Biochemist: How does an antibody grip a mostly helical surface where acidic and basic side chains crowd around a hydrophobic patch? That is the problem posed by this Flavobacterium type II toxin-antitoxin system toxin, of the RelE/ParE family.

The target sequence is: MRKVIISNRAKSNATRIFEYLEAKWSVRIKEEFADKLAKTIDTIRDNPESFPKSGINKNQYRCVVSKQTTLYYRFNSKEIRVLALFDTRMNPEKIKKIK

The starting antibody Fv is: VH: EVQLVQSGAEVKKPGASVKVSCKASGYTFTDTDMYWVRQAPGQGLEWIGEIDADSSKTNFNEKFKSRATLTVDTSTSTAYLELSSLRSEDTAVYYCARGKEMQYWGQGTLVTVSS VL: DIQMTQSPSSLSASVGDRVTITCKASQNVRSRLAWFQQKPGKAPKGLIYSTFFLQSGVPSRFSGSGSGTDFTLTISSLQPEDFATYYCQQRSSTPWTFGQGTKVEIK

Predicted structure:
Amino acid sequence: MRKVIISNRAKSNATRIFEYLEAKWSVRIKEEFADKLAKTIDTIRDNPESFPKSGINKNQYRCVVSKQTTLYYRFNSKEIRVLALFDTRMNPEKIKKIK
Amino acid sequence: EVQLVQSGAEVKKPGASVKVSCKASGYTFTDTDMYWVRQAPGQGLEWIGEIDADSSKTNFNEKFKSRATLTVDTSTSTAYLELSSLRSEDTAVYYCARGKEMQYWGQGTLVTVSS
Amino acid sequence: DIQMTQSPSSLSASVGDRVTITCKASQNVRSRLAWFQQKPGKAPKGLIYSTFFLQSGVPSRFSGSGSGTDFTLTISSLQPEDFATYYCQQRSSTPWTFGQGTKVEIK
């Protein structure tokens, strides 16, 4: 069974998304996203080769968490490493639109 | 700042009821659930139930379902736990906690049940 | 009900030590496990949700790992404010059960 490791970048990405969702939307929306993220990690652990490879880096995979959020990971026989989360709502241009 | 402020300590006799309040501030009260957990002296934590602050929909630990009532008053942002038919083993500190993640808890309400 | 068993029940450690606490579930709870900290005379507070994710304001020295039935809370460099009792809780199936606690003491 592979160990799941969340990188410091991915932890920071998740924290920013959680804070954004709670502040901009609601606690309930944040809670729903956290549940989706946990389920996504469970699914990756069960079958890590089943998701598309990233076209950017060798041996990197991506998995859609929600319409707005994609999770990037790598794995080997011992571990699954969550590398980053990308969320389009955290785009600088989206911040300008809110203003 | 999220705050949950609970009502004061209670002393009750067996067979009585107690009603504990939990006043929330620092967030939109109807955005999530309120959880209730108790801790008997020197013991661990035990989940009682939760209530959706918007719909008043409840979910209970079966152990308490017949004796526990959860309510909210959205006009005062206050949740209530009522526990009836009290017994000595119900002596505990009762906590409210906000949301599924239970990040923030009230200060606790000691309920002592003694003859 | 899903039983949650923590080990050790207590431990003594010095400031700066790496501390590891384990939590074992009687059934598969996948990643639906939370960690809480409780100081004497105080209410618990949430540390980690869904095995991995730090609650807002929780220092990065705390980390969680595991899946299924075996889970670990790690404090990479123990600080004076970390002397407390730690509880795990499963959120997979009602009732939402807690472990019995692990007390982390000075020394």
């Amino acid at each position: 069974m592979r160990k799941v490791i969340i990188s410091n970048r991915a932890k920071s990405n998740a924290t920013r998304i959680f804070e954004y969702l709670e502040a901009k939307w609601s606690v309930r929306i944040k809670e729903e996203f956290a549940d989706k993220l946990a389920k996504t990690i469970d699914t990756i652990r069960d079958n890590p080769e089943s998701f598309p490879k990233s076209g950017i880096n060798k041996n990197q995979y991506r998995c859609v968490v929600s319409k707005q959020t994609t999770l990037y990971y790598r794995f080997n026989s011992k571990e699954i490493r969550v590398l980053a989360l990308f969320d389009t709502r955290m785009n600088p241009e989206k911040i300008k639109k809110i203003k | 700042e999220v705050q949950l402020v609970q009502s004061g300590a209670e002393v009750k006799k067996p067979g009585a009821s107690v009603k504990v309040s939990c006043k929330a501030s620092g967030y939109t009260f109807t955005d999530t659930d309120m959880y209730w957990v108790r801790q008997a002296p020197g013991q661990g934590l035990e989940w009682i139930g939760e209530i959706d602050a918007d719909s008043s929909k409840t979910n209970f630990n079966e152990k308490f379902k017949s004796r526990a009532t959860l309510t909210v008053d959205t006009s005062t942002s206050t949740a209530y736990l009522e526990l009836s038919s009290l017994r000595s083993e119900d002596t505990a500190v009762y906590y409210c906690a906000r949301g599924k993640e239970m990040q923030y808890w009230g200060q606790g309400t000691l309920v002592t049940v003694s003859s | 009900d899903i039983q949650m068993t923590q080990s050790p029940s207590s431990l003594s450690a010095s400031v700066g030590d790496r501390v590891t606490i384990t939590c074992k579930a009687s059934q598969n709870v996948r990643s639906r496990l939370a960690w809480f900290q409780q100081k004497p005379g105080k209410a618990p507070k949430g540390l980690i949700y869904s095995t991995f994710f730090l609650q807002s304001g929780v220092p990065s020295r705390f980390s969680g790992s595991g899946s299924g039935t075996d889970f670990t809370l790690t404090i990479s460099s123990l600080q004076p404010e970390d002397f407390a009792t730690y509880y795990c809780q499963q959120r997979s199936s009602t009732p939402w059960t807690f472990g019995q606690g692990t007390k982390v003491e000075i020394k």

Structural biologist: It has to reconcile shape with a patchwork of charges. All the structures and effects here come from computation, not experiment. Numbering runs sequentially along each chain, and we compare each mutant with the best design so far.

Biochemist: What about heavy-chain p.Thr32Lys with light-chain p.Ser31Asn + p.Arg32Trp? The threonine touches target Val27 and hydrogen-bonds to Glu31, while the serine and arginine engage target Asp42.

Structural biologist: The combination is predicted to be very harmful. No reliable binding arrangement emerges, so neither the new contacts nor the responsible mutation can be identified.

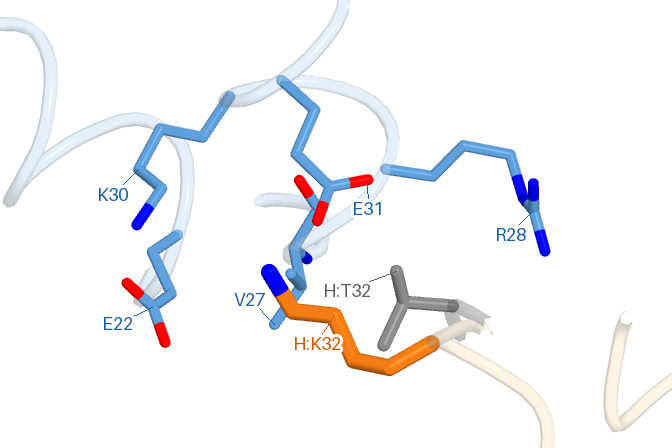
Heavy-chain p.Thr32Lys, laid onto the earlier design's pose near target Val27, Arg28 and Glu31, with the old side chain gray, the new one orange and target residues blue. Dashes in these pictures mark polar contacts in a single prediction; the text counts only contacts that most of the models share.

Biochemist: Take heavy-chain p.Asp31Tyr in CDR-H1. The aspartate rests against target Ser26, and its backbone hydrogen-bonds to Arg28.

Structural biologist: That is predicted to be harmful. Tyrosine keeps the Ser26 contact and some bonding to Arg28, but the backbone-to-backbone hydrogen bond disappears. The ring may disturb how the loop sits.

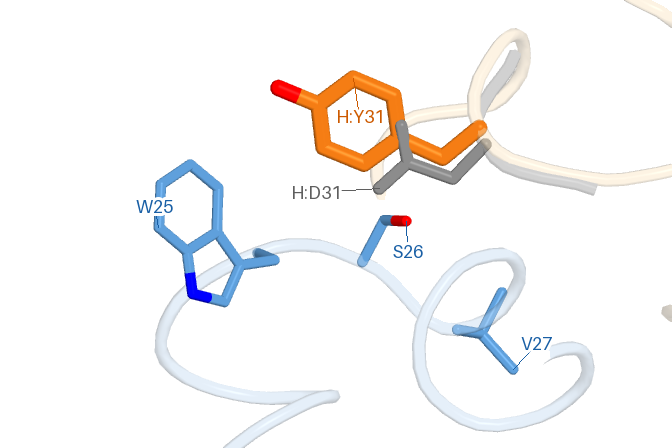
Heavy-chain p.Asp31Tyr beside target Trp25, Ser26 and Val27.

Biochemist: In CDR-L1, light-chain p.Arg30Tyr replaces an arginine that forms salt bridges with target Asp42 and Asp46. What follows?

Structural biologist: It is predicted to be harmless, with no real gain either, so it is not kept. Tyrosine still lies against Asp42. Exposed salt bridges compete with water, which may explain why these seem dispensable.

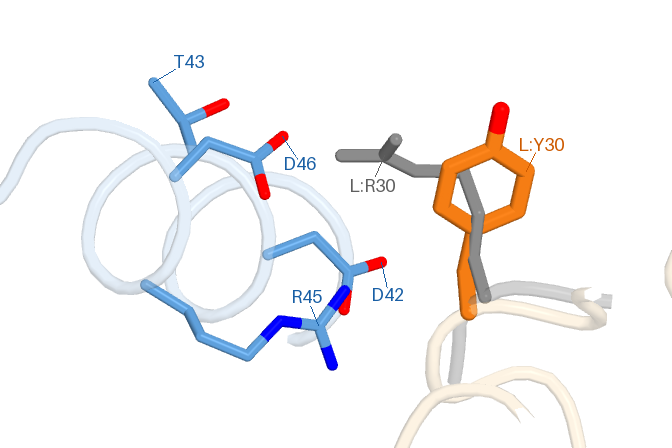
Light-chain p.Arg30Tyr near target Asp42, Arg45 and Asp46.

Biochemist: Consider heavy-chain p.Gly99Lys with light-chain p.Arg30Asn + p.Phe52Met. The glycine grazes target Glu31, the arginine pairs with those aspartates, and the phenylalanine covers target Val4, Ile6 and Ile41.

Structural biologist: Together they are predicted to be strongly harmful. The antibody shifts, and neither the lysine nor the asparagine finds a lasting partner. Methionine touches target Ala38 and Ile41 but leaves Val4 and Ile6, while heavy-chain Thr32 loses its contacts. Any of the mutations could be responsible.

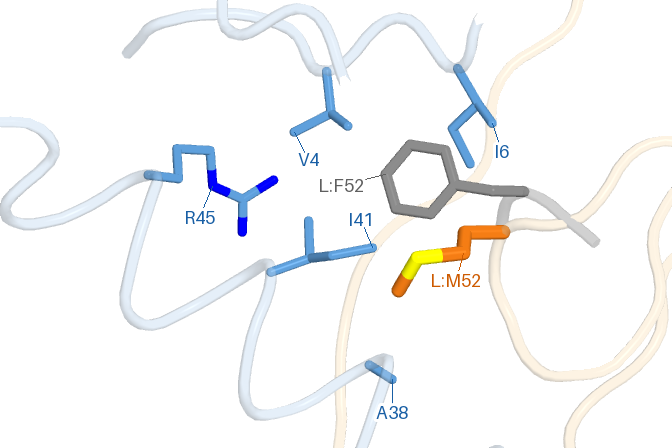
Light-chain p.Phe52Met among target Val4, Ile6, Ala38 and Ile41.

Biochemist: And heavy-chain p.Thr32Ser, trimming the residue that meets target Val27 and Glu31?

Structural biologist: The prediction is harmless, essentially a tie. Serine gives up those contacts but makes a backbone hydrogen bond to target Arg28, perhaps in compensation. Threonine stays.

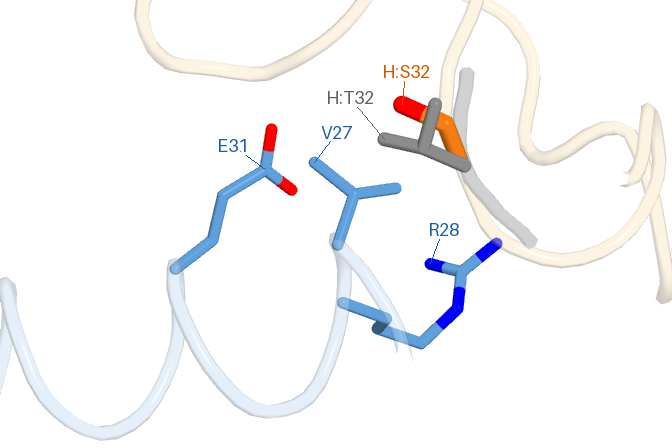
Heavy-chain p.Thr32Ser near target Val27, Arg28 and Glu31.

Biochemist: How does heavy-chain p.Asp31Ile fare, where aspartate meets target Ser26 and Arg28?

Structural biologist: It is predicted to be severely harmful. Isoleucine touches Val27 instead of Ser26 and, like tyrosine, loses the backbone-to-backbone bond with Arg28. Its branching near the backbone may hinder that pairing. Heavy-chain Glu101 also ends up near target Glu31, a like charge.

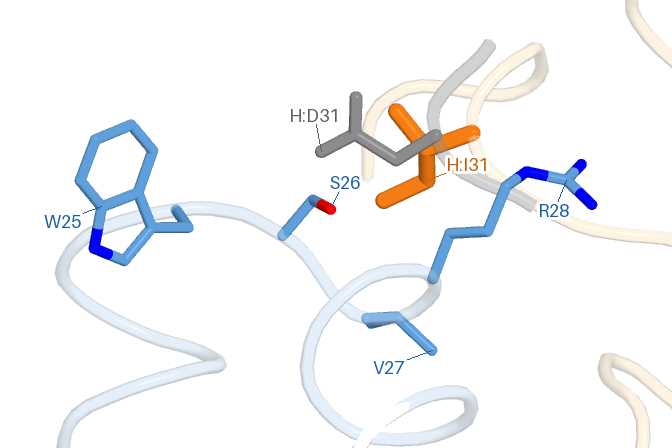
Heavy-chain p.Asp31Ile beside target Ser26, Val27 and Arg28.

Biochemist: Light-chain p.Ser31Thr adds a methyl group to a residue that hydrogen-bonds to target Asp42. What does that do?

Structural biologist: It is predicted to be helpful, and this becomes the best design so far. The hydrogen bond goes and threonine only brushes target Ala38, but light-chain Arg32 now settles against that alanine. The benefit may be indirect, through the loop's position; the contacts leave it uncertain.

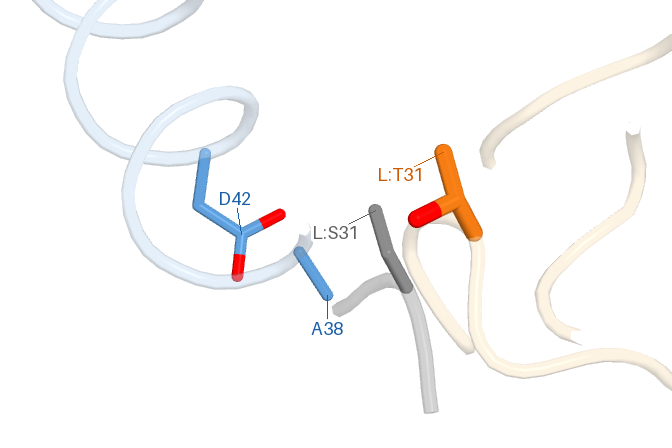
Light-chain p.Ser31Thr near target Ala38 and Asp42.

Biochemist: On that background, what of heavy-chain p.Thr32Asp? Threonine still touches target Val27 and bonds to Glu31.

Structural biologist: This one is predicted to be very harmful. Aspartate keeps Val27 and bonds to the backbone of target Arg28, but the Glu31 bond is lost, as is heavy-chain Asp31's backbone pairing with Arg28. Serine manages without the Glu31 bond, so the likelier trouble is a negative charge near that glutamate, or the disturbed pairing.

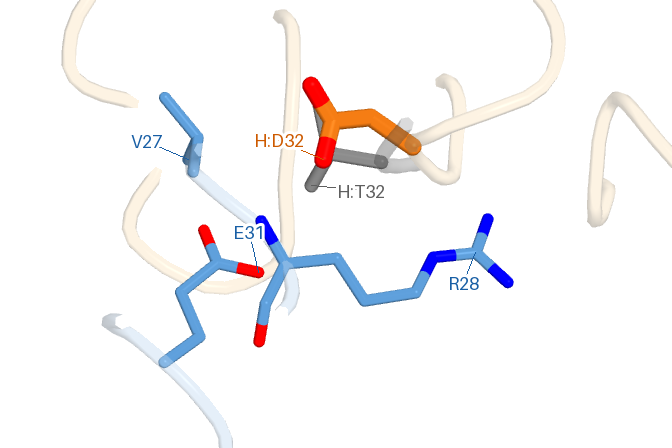
Heavy-chain p.Thr32Asp near target Val27, Arg28 and Glu31.

Biochemist: Suppose it comes as heavy-chain p.Thr32Asp + p.Glu101Ile with light-chain p.Thr94Gly. Besides those Thr32 contacts, Glu101 sits near target Glu31, and Thr94 has no regular partner.

Structural biologist: Again the mutant is predicted to be highly harmful. Isoleucine lies against target Lys30 and Glu31, and glycine stays out of contact. Aspartate bonds to the backbone of target Val27 and Arg28, while heavy-chain Asp31 again loses its pairing. The aspartate alone could account for the result, so we learn little about its companions.

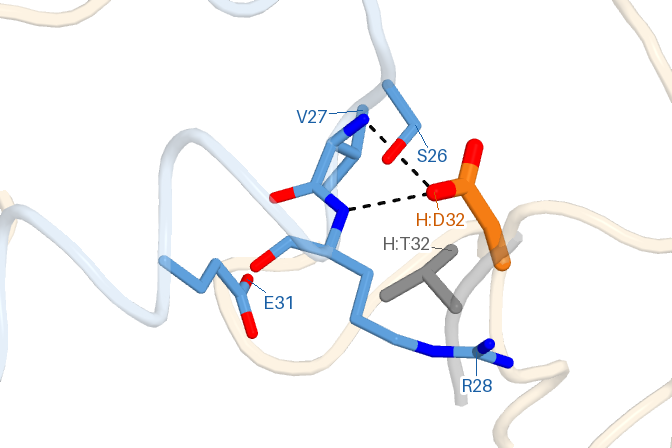
Heavy-chain p.Thr32Asp with target Ser26, Val27, Arg28 and Glu31.

Biochemist: What about heavy-chain p.Asp33Thr + p.Asp54Glu with light-chain p.Tyr49Lys? Asp33 forms a salt bridge with target Arg28, Asp54 scarcely reaches it, and the framework tyrosine now contacts target Phe18.

Structural biologist: The set is predicted to be helpful, and all three join light-chain Thr31 in the best design so far. Threonine 33 makes no lasting contact, but the longer Glu54 takes over the bridge to Arg28. Lysine keeps the Phe18 contact despite the nearby positive charge of target Lys30, against which heavy-chain Glu101 now rests. A better-placed bridge may contribute, but no mutation can be credited individually.

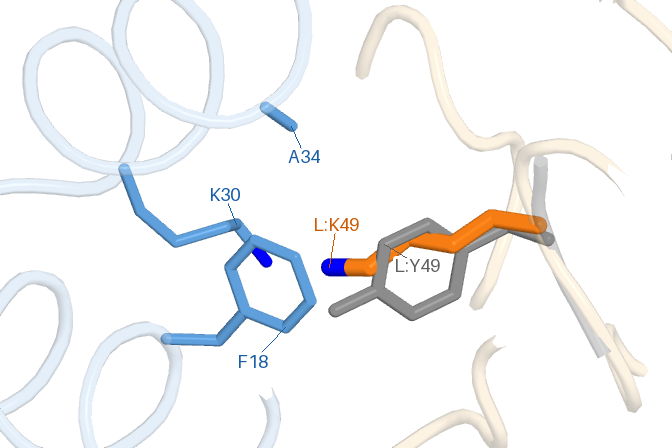
Light-chain p.Tyr49Lys near target Phe18, Lys30 and Ala34.

Biochemist: Light-chain Arg32 lies against target Ala38 and pairs with Asp42. How does p.Arg32Tyr compare?

Structural biologist: It is predicted to be harmless, though no advance, and arginine stays. The ring preserves the Ala38 contact without the salt bridge, suggesting that charge is not essential here.

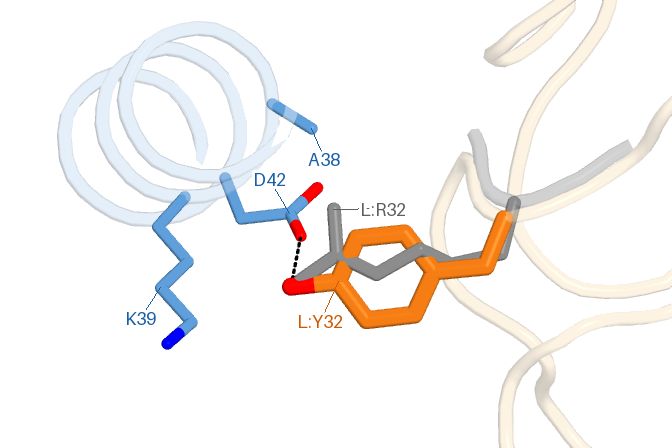
Light-chain p.Arg32Tyr near target Ala38, Lys39 and Asp42.

Biochemist: Take heavy-chain p.Asp31Pro + p.Glu101Leu with light-chain p.Arg32Leu. The old residues engage target Arg28, Lys30, and Ala38 with Asp42, respectively.

Structural biologist: These are predicted to be severely harmful, leaving no dependable model of the complex. Proline lacks a backbone amide hydrogen and restricts the loop, so it might spoil the Arg28 pairing, but both leucines remain suspects too.

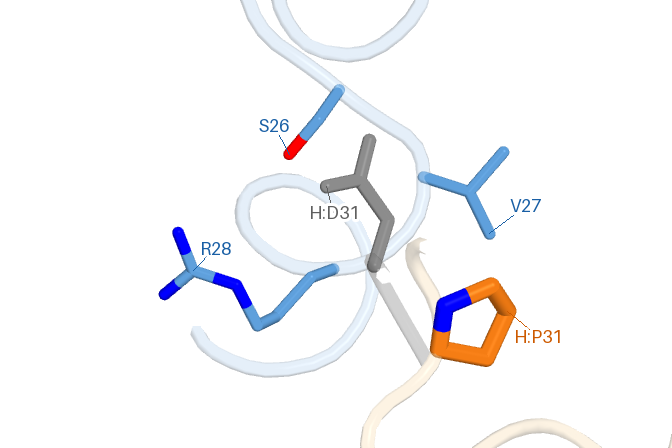
Heavy-chain p.Asp31Pro beside target Ser26, Val27 and Arg28.

Biochemist: And heavy-chain p.Arg98Asn + p.Gly99Ser with light-chain p.Ser56Tyr? The CDR-H3 arginine bridges to target Glu22 and touches Val27, near Lys30. The glycine grazes target Glu31, and the serine grazes Glu19.

Structural biologist: The result is predicted to be very harmful. Asparagine loses the arginine's contacts, and tyrosine still hardly reaches Glu19. The new serine bonds to Glu31, while heavy-chain Thr32 stops doing so. Losing the arginine's reach and charge is a plausible cause, though not an isolated one.

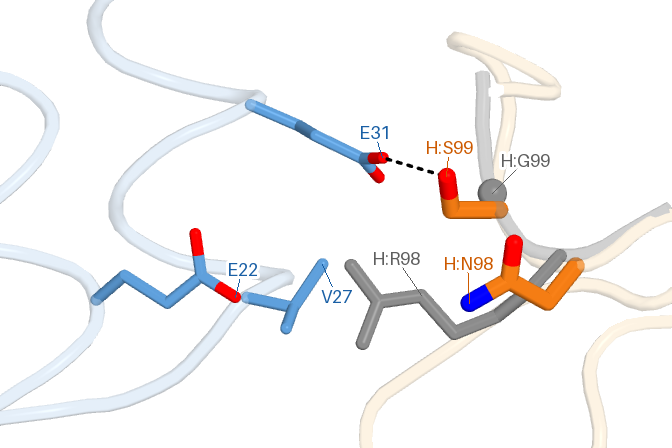
Heavy-chain p.Arg98Asn + p.Gly99Ser near target Glu22, Val27 and Glu31.

Biochemist: What does light-chain p.Arg30Tyr do in this background, where arginine touches target Asp42 and bridges to Asp46?

Structural biologist: Once more it is predicted to be harmless, with no advantage. Tyrosine retains the Asp42 contact and drops the bridge, supporting the idea that this charge is optional. It is not adopted.

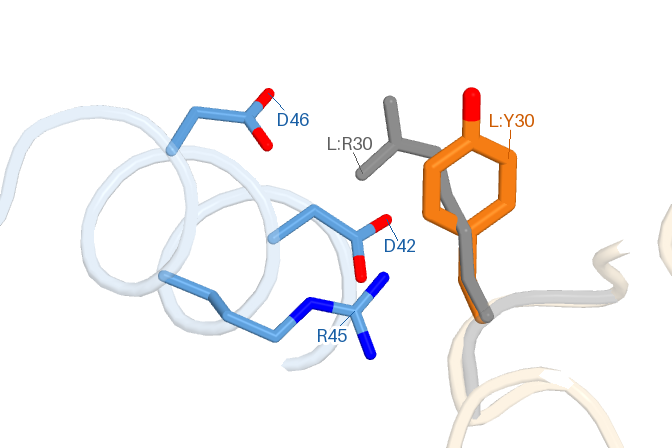
Light-chain p.Arg30Tyr with target Asp42, Arg45 and Asp46.

Biochemist: In CDR-L2, light-chain Phe53 contacts target Lys11, Ala14, Phe18, Leu37 and Ile41. What happens with p.Phe53Leu?

Structural biologist: That single mutation is predicted to be strongly harmful. Leucine holds on to Phe18 alone. Although hydrophobic, it apparently lacks the length and breadth to fill this patch between the helices.

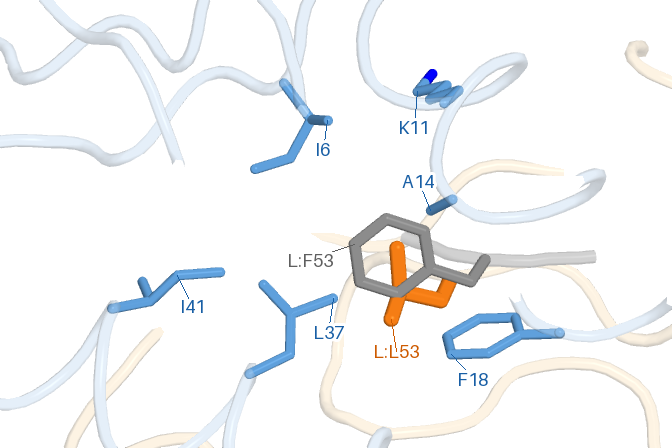
Light-chain p.Phe53Leu among target Lys11, Ala14, Phe18, Leu37 and Ile41.

Biochemist: Heavy-chain p.Asp31Lys reverses the charge of a residue whose backbone bonds to target Arg28. With what effect?

Structural biologist: It is predicted to be harmless, about level, and aspartate stays. Lysine touches target Ser26 and preserves the backbone-to-backbone bond, although neighbouring hydrogen bonds rearrange. Since tyrosine and isoleucine both lose that bond, backbone geometry seems to matter more than charge.

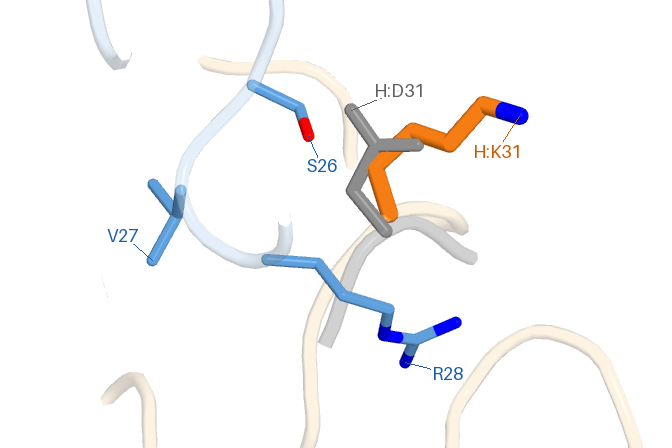
Heavy-chain p.Asp31Lys beside target Ser26, Val27 and Arg28.

Biochemist: Light-chain Ser50 only skims target Ala38. What about p.Ser50Phe?

Structural biologist: The larger residue is predicted to be harmless but brings no gain, so it is not kept. Its ring lies over target Ala34 and Ala38. Perhaps that surface is too shallow to reward it.

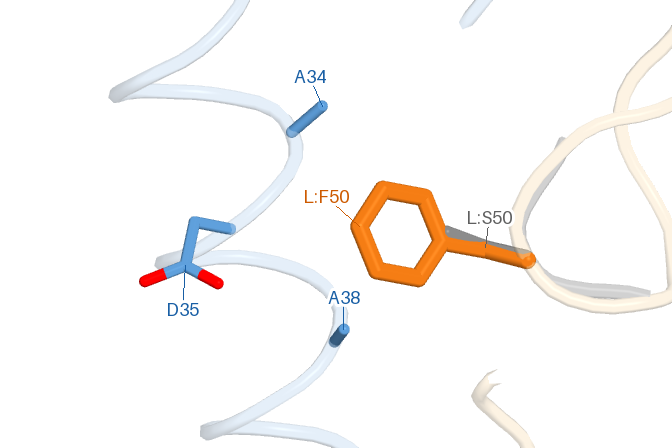
Light-chain p.Ser50Phe near target Ala34, Asp35 and Ala38.

Biochemist: Consider heavy-chain p.Glu101Phe with light-chain p.Arg30Glu + p.Arg32Lys. The old residues bridge to target Lys30, Asp46 and Asp42, respectively.

Structural biologist: This mutant is predicted to be harmful. All those bridges vanish. Phenylalanine lies against target Glu31 and Ala34, lysine finds no stable partner, and the new glutamate sits near target Asp42. Repulsion there, or the combined loss of bridges, could explain it.

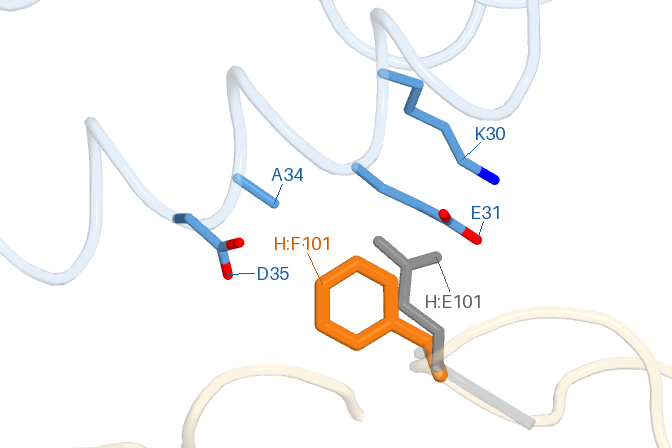
Heavy-chain p.Glu101Phe near target Lys30, Glu31, Ala34 and Asp35.

Biochemist: Which design comes out best overall?

Structural biologist: The one carrying heavy-chain p.Asp33Thr + p.Asp54Glu and light-chain p.Ser31Thr + p.Tyr49Lys. It is predicted to be far better than the start, with a confidently modelled interface, though whether it really binds is unknown.

Its sequence is: VH: EVQLVQSGAEVKKPGASVKVSCKASGYTFTDTTMYWVRQAPGQGLEWIGEIDAESSKTNFNEKFKSRATLTVDTSTSTAYLELSSLRSEDTAVYYCARGKEMQYWGQGTLVTVSS VL: DIQMTQSPSSLSASVGDRVTITCKASQNVRTRLAWFQQKPGKAPKGLIKSTFFLQSGVPSRFSGSGSGTDFTLTISSLQPEDFATYYCQQRSSTPWTFGQGTKVEIK

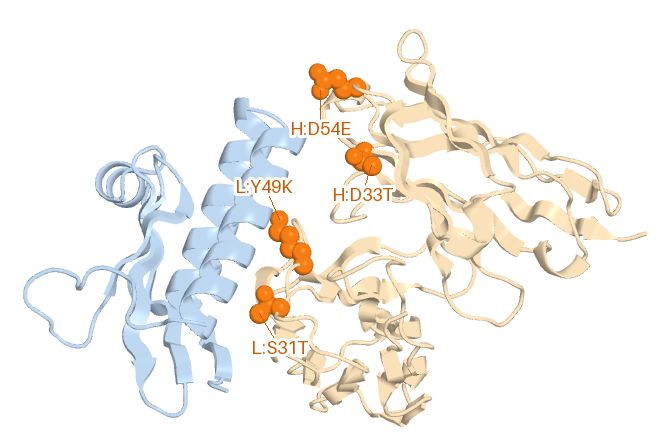
The whole final complex, with the target pale blue, the antibody pale orange and side chains that differ from the start as orange spheres.

Biochemist: So what does this target want from a binder?

Structural biologist: The predictions favor a broad aromatic side chain at light-chain 53, filling the patch around target Ala14, Phe18, Leu37 and Ile41. Beside it, light-chain Phe52 covers target Val4 and Ile6, though its importance is not isolated. Light-chain 31 prefers threonine to serine.

At target Arg28, they favor backbone pairing with heavy-chain 31, which aspartate or lysine preserves, and a small neutral hydroxyl residue at heavy-chain 32. The best design also offers Arg28 the acids of heavy-chain Asp52 and Glu54, and pairs heavy-chain Arg98 and Glu101 with target Glu22 and Lys30. Support for those charges comes only from contacts and combined mutations.

Light-chain 30 and 32 each accept tyrosine in place of arginine, and extra bulk at light-chain 50 earns nothing. The predictions argue against shrinking light-chain Phe53 to leucine, placing aspartate at heavy-chain 32, or putting tyrosine or isoleucine at heavy-chain 31.